User: I want to understand what makes a small binder better against DivK, a bacterial response regulator that helps control the cell cycle. These are the sequences.
Target, DivK: MKKILVAEDDELNRMVIKEMLALIVPNVNIEIVDNGLEAYLKLKENSYDLILTDIDMPKLDGRELLKKVKGELHLNIPIICVTAFAVTGDKERLLLEGFDDYLSKPIDMNKLGEVIRKFLGENID
Starting binder, 64 residues: GPFPFTPEEMREVAKQFPSPEAKRLAERVLEAERNGERPDDFIESFYSLLRYYMRKEREKEQKQ

The predicted pose of the binder on its target:
């Protein structure tokens, strides 16, 4: 069973993305944490197939989490930035930093589905 | 873009969701709009969720 880790600090955004993922990928295990430090601790003890992380989070932000995933933990897990940044230059900068892709807020269901299929494959639906 | 749902539509769709949290989200959205709060990312994301759900339900009805 595939597993997705989601790090999102806003309670209502966590609730919305949980419902979105339940509809798109009902057979995938979804774990949601409310900050980057909790995400990092989960990654040290558990295996995941995809990470969705906000950038602006308390305790450990998304860029710090990226560095721990790729640089400290050496995980080959795709890590997707979920961000309110809307300008084209932001996407290029995030990818150069090492994020595997991004999703802009507000999250669109079709775009979310596209990103998940891109990194988890077609057989998850 | 244009606001896609009346309060009545939003509550009715939320009642059909399998999760009770959808009802809580719908009421929070309606409260924000009533109070003139700036749109929050979760509100627009929730609209995307509702549009997706309604489209899927319409497709099921057409196959029946």
């Amino acid at each position: 069973m595939k597993k997705i880790l989601v790090a999102e600090d806003d309670e209502l955004n966590r609730m919305v993305i949980k419902e979105m993922l339940a509809l798109i990928v009902p057979n995938v295990n979804i774990e949601i944490v409310d900050n980057g430090l909790e995400a990092y601790l989960k990654l040290k003890e558990n295996s995941y197939d995809l990470i969705l992380t906000d950038i602006d989070m308390p305790k450990l932000d998304g860029r710090e989490l990226l560095k721990k995933v790729k640089g400290e933990l050496h995980l080959n897990i795709p890590i997707i930035c979920v961000t309110a940044f809307a300008v084209t230059g932001d996407k290029e900068r995030l990818l150069l930093e090492g994020f595997d892709d991004y999703l802009s807020k507000p999250i669109d269901m079709n775009k979310l589905g596209e990103v998940i299929r891109k990194f988890l494959g077609e057989n998850i639906d | 873009g244009p606001f896609p749902f009346t309060p009545e539509e939003m509550r009715e769709v939320a009642k059909q969701f399998p999760s009770p949290e959808a009802k809580r989200l719908a009421e929070r959205v309606l409260e924000a709009e009533r109070n003139g709060e700036r749109p929050d990312d979760f509100i627009e994301s929730f609209y995307s969720l509702l549009r997706y759900y309604m489209r899927k339900e319409r497709e099921k009805e057409q196959k029946q």
How does the starting design sit?

Advisor: First, a caution: the structures and the effect of every edit come from a structure prediction model's view of the interface, not from measurement. Whether any of these designs really binds is unknown.

In the modelled complex, the binder's second and third helices lie against a target helix running from Glu11 to Ile24 and against the stretch from Lys105 to Met109. On the binder's helix 2, Leu25 packs against target Met15 and Val16, Arg24 pairs with target Glu11, and Arg28 rests on target Leu12. On helix 3, Phe42 covers target Leu12, Asn13 and Val16, while Leu49 and Tyr52 sit on target Leu23 and Met109. Between them, Ser45 and Ser48 hydrogen-bond to the Ile107–Met109 stretch. This is the working design until a variant is predicted to beat it.

User: Consider P39R/F42L. Pro39, in the loop before helix 3, has no steady target contact. Phe42 packs on target Leu12, Asn13 and Val16, and its backbone hydrogen-bonds to Asn13. Does the pair raise, lower, or preserve predicted binding?

Advisor: Lowers it, by a wide margin in the prediction. The model places neither new side chain with confidence, so there are no new contacts to compare. Losing the aromatic bulk of Phe42 may matter, but the two edits can't be separated here. The working design stays as it was.

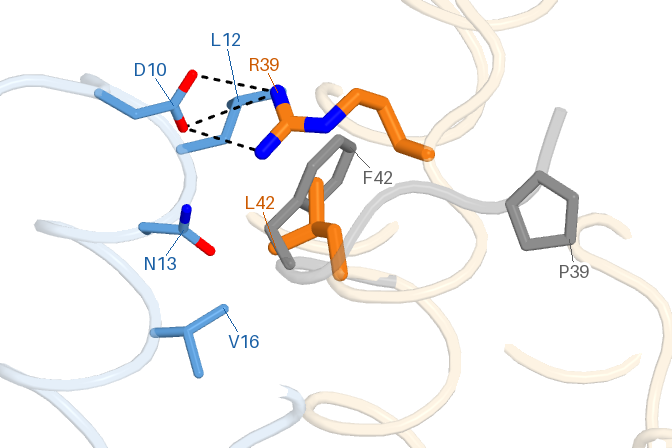
Close-up of P39R and F42L near target Asp10, Leu12, Asn13 and Val16, with the old side chains gray, the new ones orange and the target's residues blue. Each close-up shows one of several predicted models, with close polar atoms joined by dashes; the text follows the consensus of the predictions, so the two can differ.

User: Weaker or stronger, by prediction: the binder with L25I/R55Y? Leu25 packs on target Met15 and Val16; Arg55, late in helix 3, only grazes target Asn110.

Advisor: Weaker, the model suggests. Neither Ile25 nor Tyr55 gets a reliable position. Isoleucine is as greasy as leucine but shaped differently, so the fit against Met15 and Val16 may suffer, though Tyr55 could equally be to blame. Neither edit is kept.

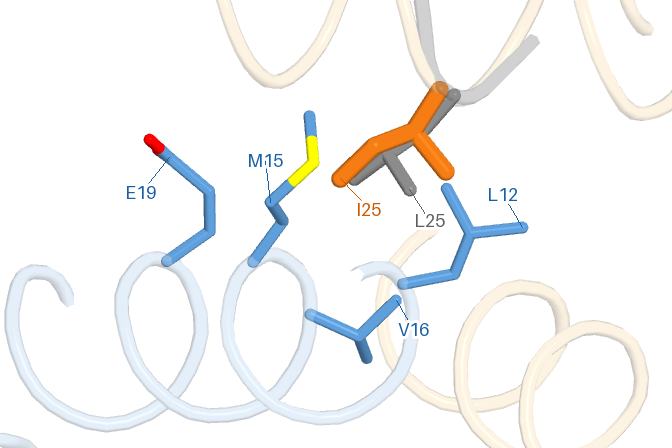
Close-up of L25I near target Leu12, Met15, Val16 and Glu19.

User: Evaluate L25F/S48M against the working design. Leu25 is the same helix 2 residue on Met15 and Val16. Ser48, in helix 3, hydrogen-bonds through its side chain to target Asp108 and to the backbone of target Met109.

Advisor: It probably underperforms the working design, and by a lot. The new contacts can't be read, because neither Phe25 nor Met48 is confidently placed. One plausible cost is that methionine can't replace serine's hydrogen bonds. The variant is dropped.

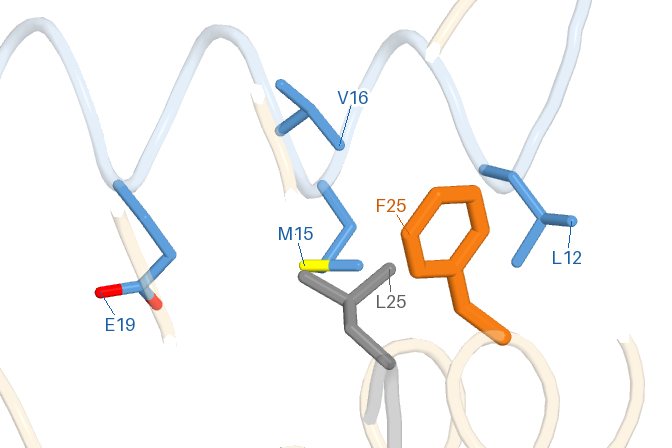
Close-up of L25F near target Leu12, Met15, Val16 and Glu19.

User: Would the L25P/F42R/L49V variant be a stronger or a weaker candidate for binding DivK? Leu25 and Phe42 sit where we've discussed, and Leu49 in helix 3 packs on target Glu19, Met20, Leu23 and Met109.

Advisor: Much weaker, it seems from the prediction. None of the three replacements has a trustworthy pose. Proline tends to disrupt a helix, which is a likely problem at position 25, but the variant doesn't show how much each edit contributes. The working design is unchanged.

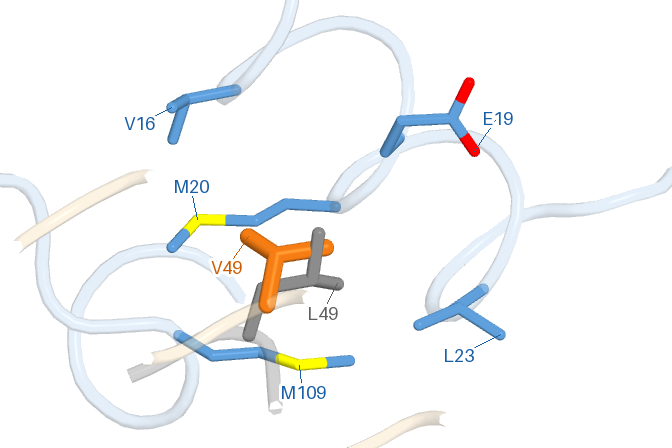
Close-up of L49V near target Val16, Glu19, Met20, Leu23 and Met109.

User: Could L25A/F46L/Y52N weaken the interaction with the target? Leu25 packs on Met15 and Val16, Phe46 only brushes target Val16, and Tyr52 packs on target Leu23 and Met109.

Advisor: Yes, it likely weakens it. This time the contacts are readable. Ala25 makes only slight contact with Leu12 and Met15, and Asn52 keeps Met109 but loses Leu23. Leu46 does pack on Val16, and Ser45 now packs on Ile107, yet Arg24, Arg28 and Leu49 each lose a packing contact. The likeliest reading is that too much greasy surface is given up. None of the three edits is kept.

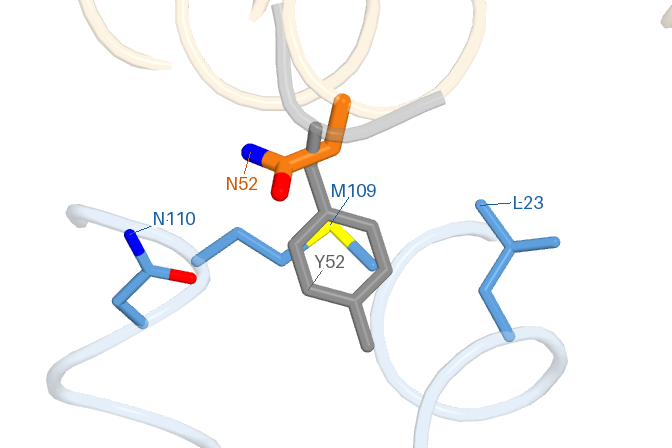
Close-up of Y52N near target Leu23, Met109 and Asn110.

User: Consider S19T/F42L/S48N. Ser19, in the loop before helix 2, hydrogen-bonds to target Glu19. Phe42 and Ser48 still make their original contacts. Does this raise, lower, or preserve predicted binding?

Advisor: Lowers it, according to the model. No new side chain is placed confidently, so the contacts don't explain the result, and the blame can't be divided among the three edits. The working design carries on unaltered.

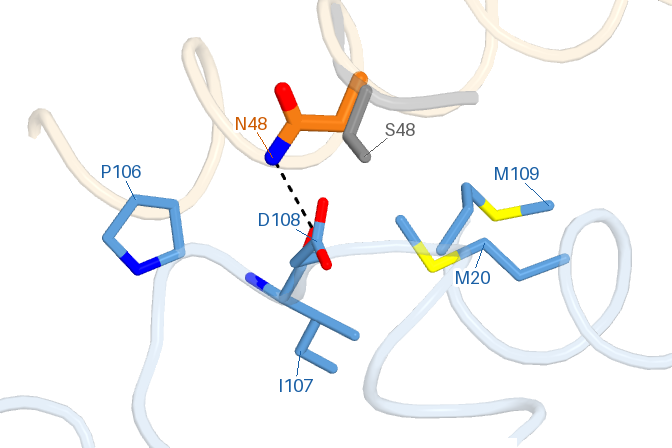
Close-up of S48N near target Met20, Pro106, Ile107, Asp108 and Met109.

User: Weaker or stronger, as modelled: the binder with E44F/L49A/Y52A? Glu44 packs on target Pro106, Leu49 on Glu19, Met20, Leu23 and Met109, and Tyr52 on Leu23 and Met109.

Advisor: Weaker, and by a large predicted margin. The model has no dependable pose for the new residues. Two large side chains shrink to alanine, which probably strips cover from Leu23 and Met109, although Phe44 may contribute too. The variant is set aside.

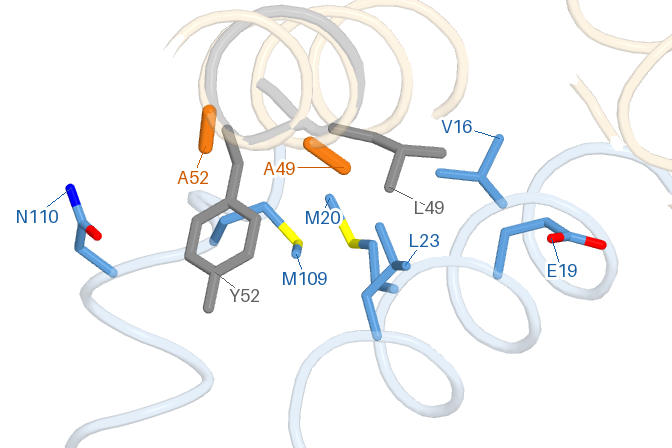
Close-up of L49A and Y52A, laid onto the earlier design's pose, near target Val16, Glu19, Met20, Leu23, Met109 and Asn110.

User: Evaluate S48T/Y53K against the working design. Ser48 hydrogen-bonds to Asp108 and to the backbone of Met109; Tyr53, further along helix 3, packs on target Leu23.

Advisor: It probably falls far short of the working design. Neither Thr48 nor Lys53 is placed with any certainty. A charged lysine is a poor partner for greasy Leu23, which may be part of the cause, but Thr48 can't be cleared. Both edits are dropped.

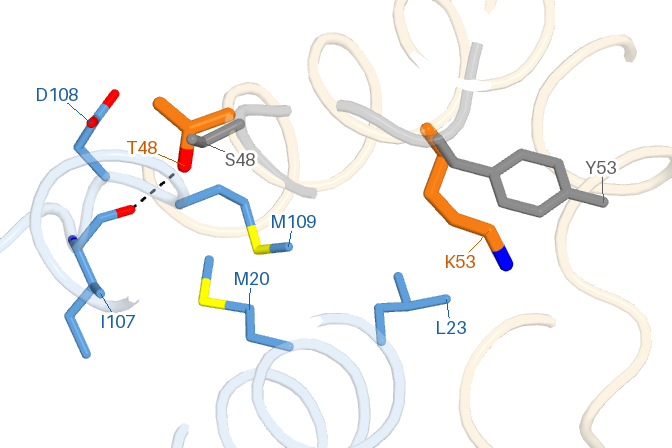
Close-up of S48T and Y53K near target Met20, Leu23, Ile107, Asp108 and Met109.

User: Would the R24H/D41K variant be a stronger or a weaker candidate? Arg24 forms a salt bridge with target Glu11 and packs on Met15. Asp41, at the start of helix 3, packs on target Lys105.

Advisor: Far weaker, it seems from the prediction. The poses of His24 and Lys41 are too uncertain to describe. Lys41 would bring a positive charge towards Lys105, so repulsion is a reasonable suspicion, with His24 as a second possible cause. The working design holds.

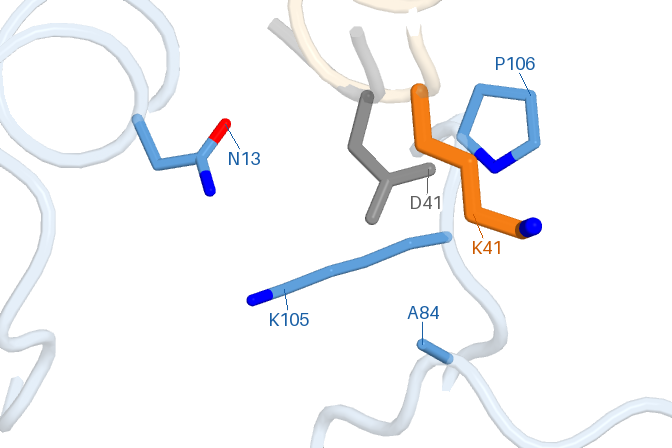
Close-up of D41K near target Asn13, Ala84, Lys105 and Pro106.

User: Could F17R/D41N/E44D weaken the interaction? Phe17, in the loop before helix 2, lightly touches target Glu19 and Leu23; Asp41 packs on Lys105 and Glu44 on Pro106.

Advisor: Yes, it likely weakens it a great deal. The model can't settle where the three new side chains go. Asn41 removes a negative charge near Lys105, which may cost something, but three edits change at once and none is isolated. Nothing is carried forward.

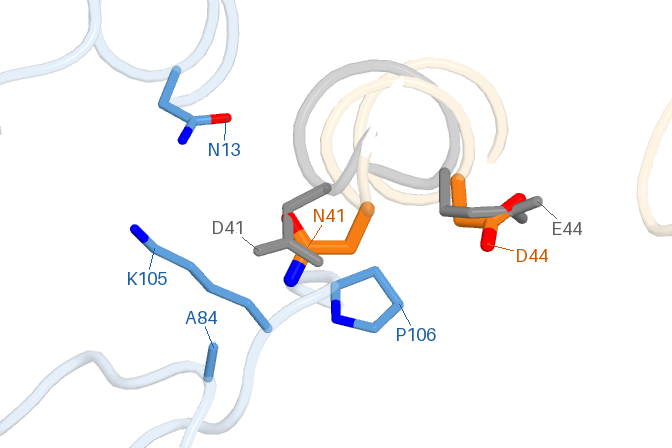
Close-up of D41N and E44D near target Asn13, Ala84, Lys105 and Pro106.

User: Consider S48N by itself. Ser48's side chain hydrogen-bonds to Asp108 and to the backbone of Met109. Does the edit raise, lower, or preserve predicted binding?

Advisor: Lowers it, in the prediction. Asn48 packs on Ile107 and hydrogen-bonds to its backbone, but both of serine's hydrogen bonds are gone. Elsewhere, Ala22 gains packing on Glu19 and Phe46 on Val16, while Arg24 loses Met15. Trading two hydrogen bonds for one may explain the drop. Ser48 stays.

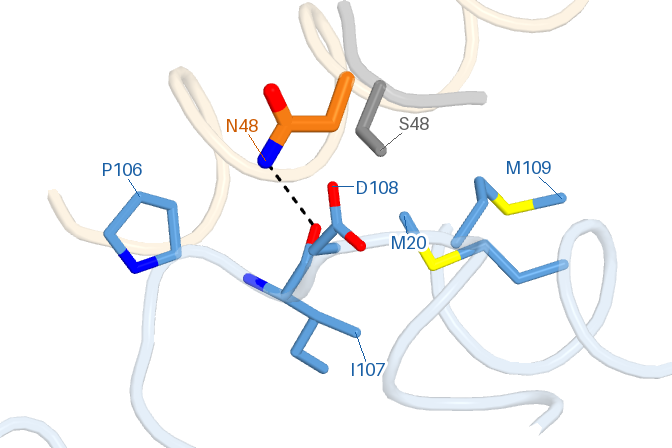
Close-up of S48N near target Met20, Pro106, Ile107, Asp108 and Met109.

User: Weaker or stronger, by prediction: the binder with R28L/F42H? Arg28 packs on target Leu12, and Phe42 covers Leu12, Asn13 and Val16.

Advisor: Weaker, by a wide predicted margin. Neither Leu28 nor His42 has a reliable pose. Histidine is smaller and more polar than phenylalanine, so it may cover this greasy patch less well, but Leu28 shares the uncertainty. The working design remains the starting one.

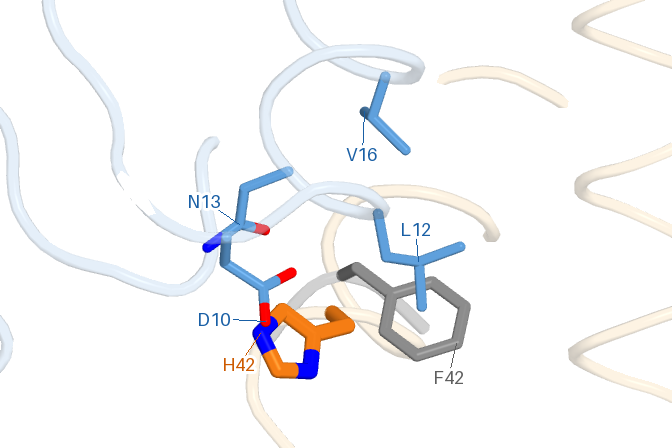
Close-up of F42H near target Asp10, Leu12, Asn13 and Val16.

User: Evaluate A22G/R24E/F42L against the working design. Ala22, early in helix 2, has no steady target contact. Arg24 has its salt bridge with Glu11 and its packing on Met15, and Phe42 its contacts with Leu12, Asn13 and Val16.

Advisor: It probably outperforms the working design. Gly22's backbone now hydrogen-bonds to target Glu19. Glu24 makes no steady contact, and Leu42 keeps Leu12 and Asn13 but not Val16. Nearby, the binder's Glu21 pairs with target Lys18, Arg28 takes over the salt bridge with Glu11, and Pro39 packs on Asp10. In exchange, Ser48 loses Asp108 and Leu49 loses Leu23. The new charge pairs plausibly outweigh the losses, though no single edit can take the credit. All three are carried forward.

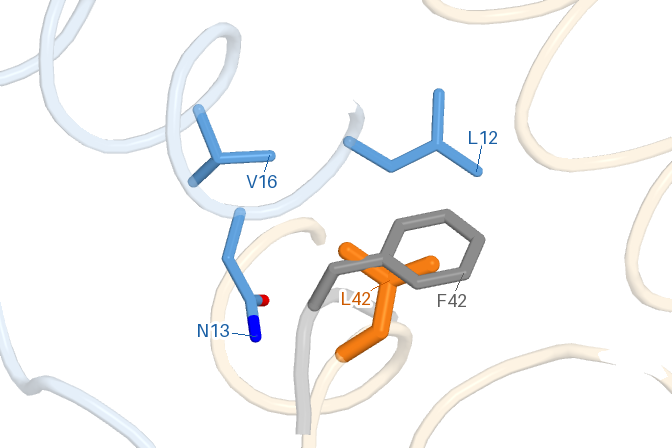
Close-up of F42L near target Leu12, Asn13 and Val16.

User: Would the S48N variant be a stronger or a weaker candidate on this new background? Ser48 now hydrogen-bonds only to the backbone of Met109.

Advisor: Neither; it seems equivalent in the prediction. Asn48 hydrogen-bonds to the backbone of Ile107 instead, and Pro39 loses its packing on Asp10. One hydrogen bond replaces one, which fits a result with little change. The working design keeps Ser48.

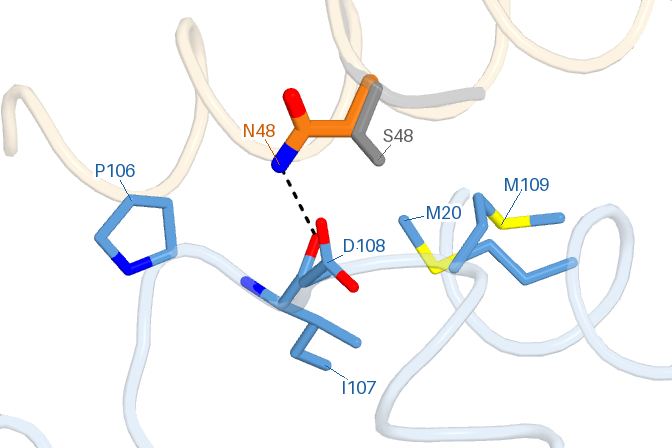
Close-up of S48N near target Met20, Pro106, Ile107, Asp108 and Met109.

User: Could F17L/S19T/P39R weaken the interaction? Phe17 packs on target Glu19, Ser19 hydrogen-bonds to the same residue, and Pro39 packs on target Asp10.

Advisor: Unlikely; the model expects it to strengthen it. Leu17 still packs on Glu19. Thr19 packs on Lys18 and Glu19 and hydrogen-bonds to Glu19 through both backbone and side chain. Arg39 forms a salt bridge with Asp10, an opposite-charge pairing that probably helps, though the three edits are not separated. All of them join the working design.

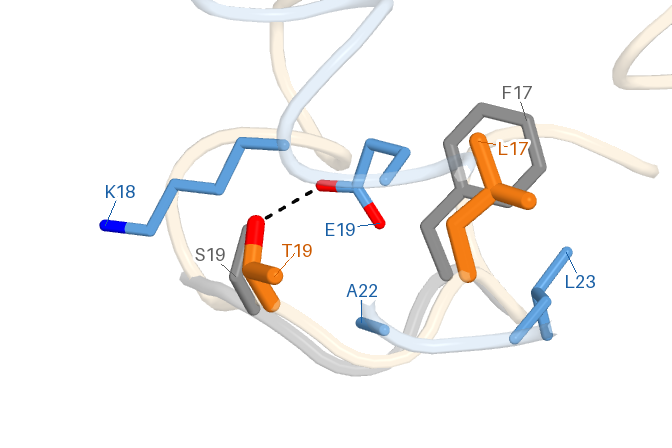
Close-up of F17L and S19T near target Lys18, Glu19, Ala22 and Leu23.

User: Consider Y53Q, a lone edit. Tyr53 packs on target Leu23. Does it raise, lower, or preserve predicted binding?

Advisor: Raises it, in the model's estimate. Gln53 still packs on Leu23, and no other contact changes, so the contacts don't explain the gain. Because the edit stands alone, the improvement does belong to it. Gln53 is carried forward.

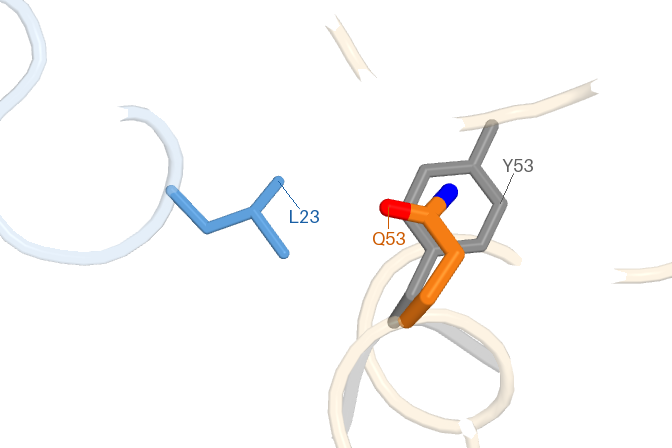
Close-up of Y53Q near target Leu23.

User: Weaker or stronger, as predicted: the binder with A32V/S48N? Ala32, towards the end of helix 2, just grazes target Leu12, and Ser48 hydrogen-bonds to the backbone of Met109.

Advisor: Stronger, the prediction says. Val32 still only grazes Leu12, and Asn48 bonds to the backbone of Ile107. Glu24 gains packing on Met15, but Glu21 now lies near the like-charged Glu19, Asp41 loses Pro106 and Leu49 loses Met109. That mixed balance doesn't account for the gain, and the two edits aren't separated. Both are kept.

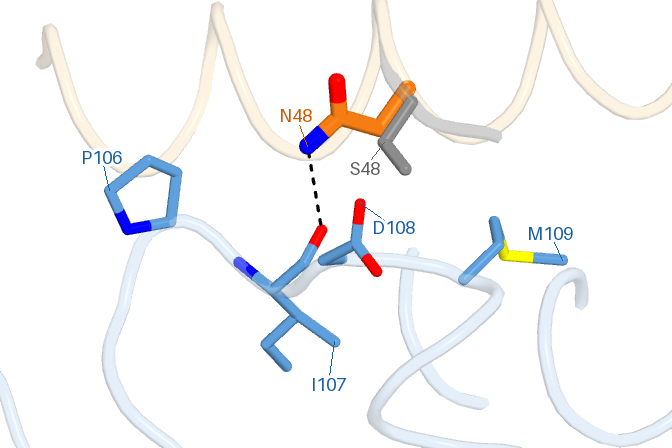
Close-up of S48N near target Pro106, Ile107, Asp108 and Met109.

User: Evaluate Q16A/Y52A against the working design. Gln16, in helix 1, has no steady target contact; Tyr52 packs on Leu23 and Met109.

Advisor: It probably underperforms the working design by a large margin. Neither alanine is confidently placed. Losing Tyr52's large aromatic ring from Leu23 and Met109 is the likelier cause, since Gln16 touched nothing steadily, but the pair was not split. Both edits are dropped.

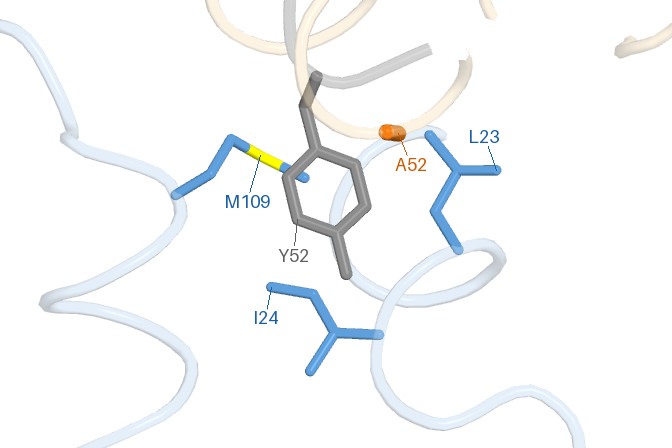
Close-up of Y52A, laid onto the earlier design's pose, near target Leu23, Ile24 and Met109.

User: Would the R28I/R39S/N48Y variant be a stronger or a weaker candidate? Arg28 pairs with Glu11 and packs on Leu12, Arg39 pairs with Asp10, and Asn48 hydrogen-bonds to the backbone of Ile107.

Advisor: Much weaker, it seems from the prediction. Ile28 packs on Leu12 and Met15, Ser39 has no steady contact, and Tyr48 packs on Pro106 and Asp108. Thr19 also loses Lys18, and Glu24 loses Met15. Two salt bridges and a hydrogen bond disappear, which probably outweighs the added packing. The working design stands.

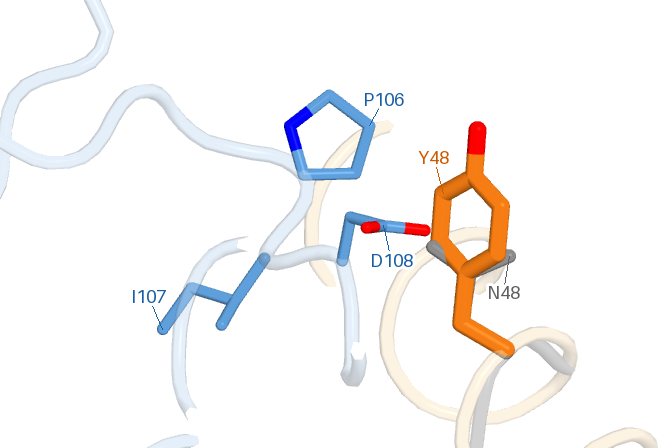
Close-up of N48Y near target Pro106, Ile107 and Asp108.

User: Which design comes out best overall, and what does this target want from a binder?

Advisor: The best is the design reached with A32V/S48N. It carries F17L, S19T, A22G, R24E, A32V, P39R, F42L, S48N and Y53Q, and is predicted to be far better than the start.
Final binder: GPFPFTPEEMREVAKQLPTPEGKELAERVLEVERNGERRDDLIESFYNLLRYQMRKEREKEQKQ

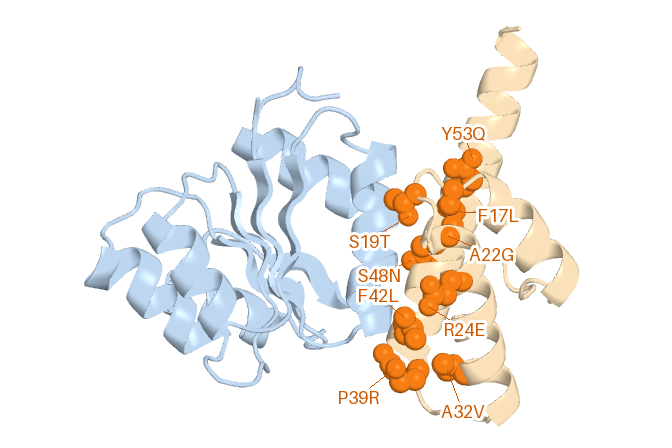
The whole final complex, with the target pale blue, the binder pale orange and the side chains that differ from the start shown as orange spheres.

The predictions favor a greasy core with charges matched around it. Leu25 belongs on target Met15 and Val16: isoleucine, phenylalanine, proline and alanine all lost there, though always alongside other edits. Leu49 and Tyr52 should stay large, since every smaller replacement lost, again in company. Position 42 wants a nonpolar side chain over Leu12 and Asn13. Leucine serves in the best design but lost in two earlier combinations, so its neighbors seem to matter.

Around that core, Arg28 and Arg39 suit the acidic Glu11 and Asp10, and Glu21 suits Lys18. Asp41 and Glu44 are best left alone beside Lys105 and Pro106, as each change tried there came in a losing combination. Thr19 and Gly22 both hydrogen-bond to Glu19 in the best design. Position 48 favors a small polar side chain, serine or asparagine depending on background, while threonine, methionine and tyrosine appeared only in losing variants. At 53, glutamine beats tyrosine in a clean comparison.

What to avoid is shrinking the greasy contacts, putting a positive charge near Lys105, or giving up the salt bridges for extra packing. Glu24 is less settled: it arrived in a winning combination, yet it sits close to the like-charged Glu11.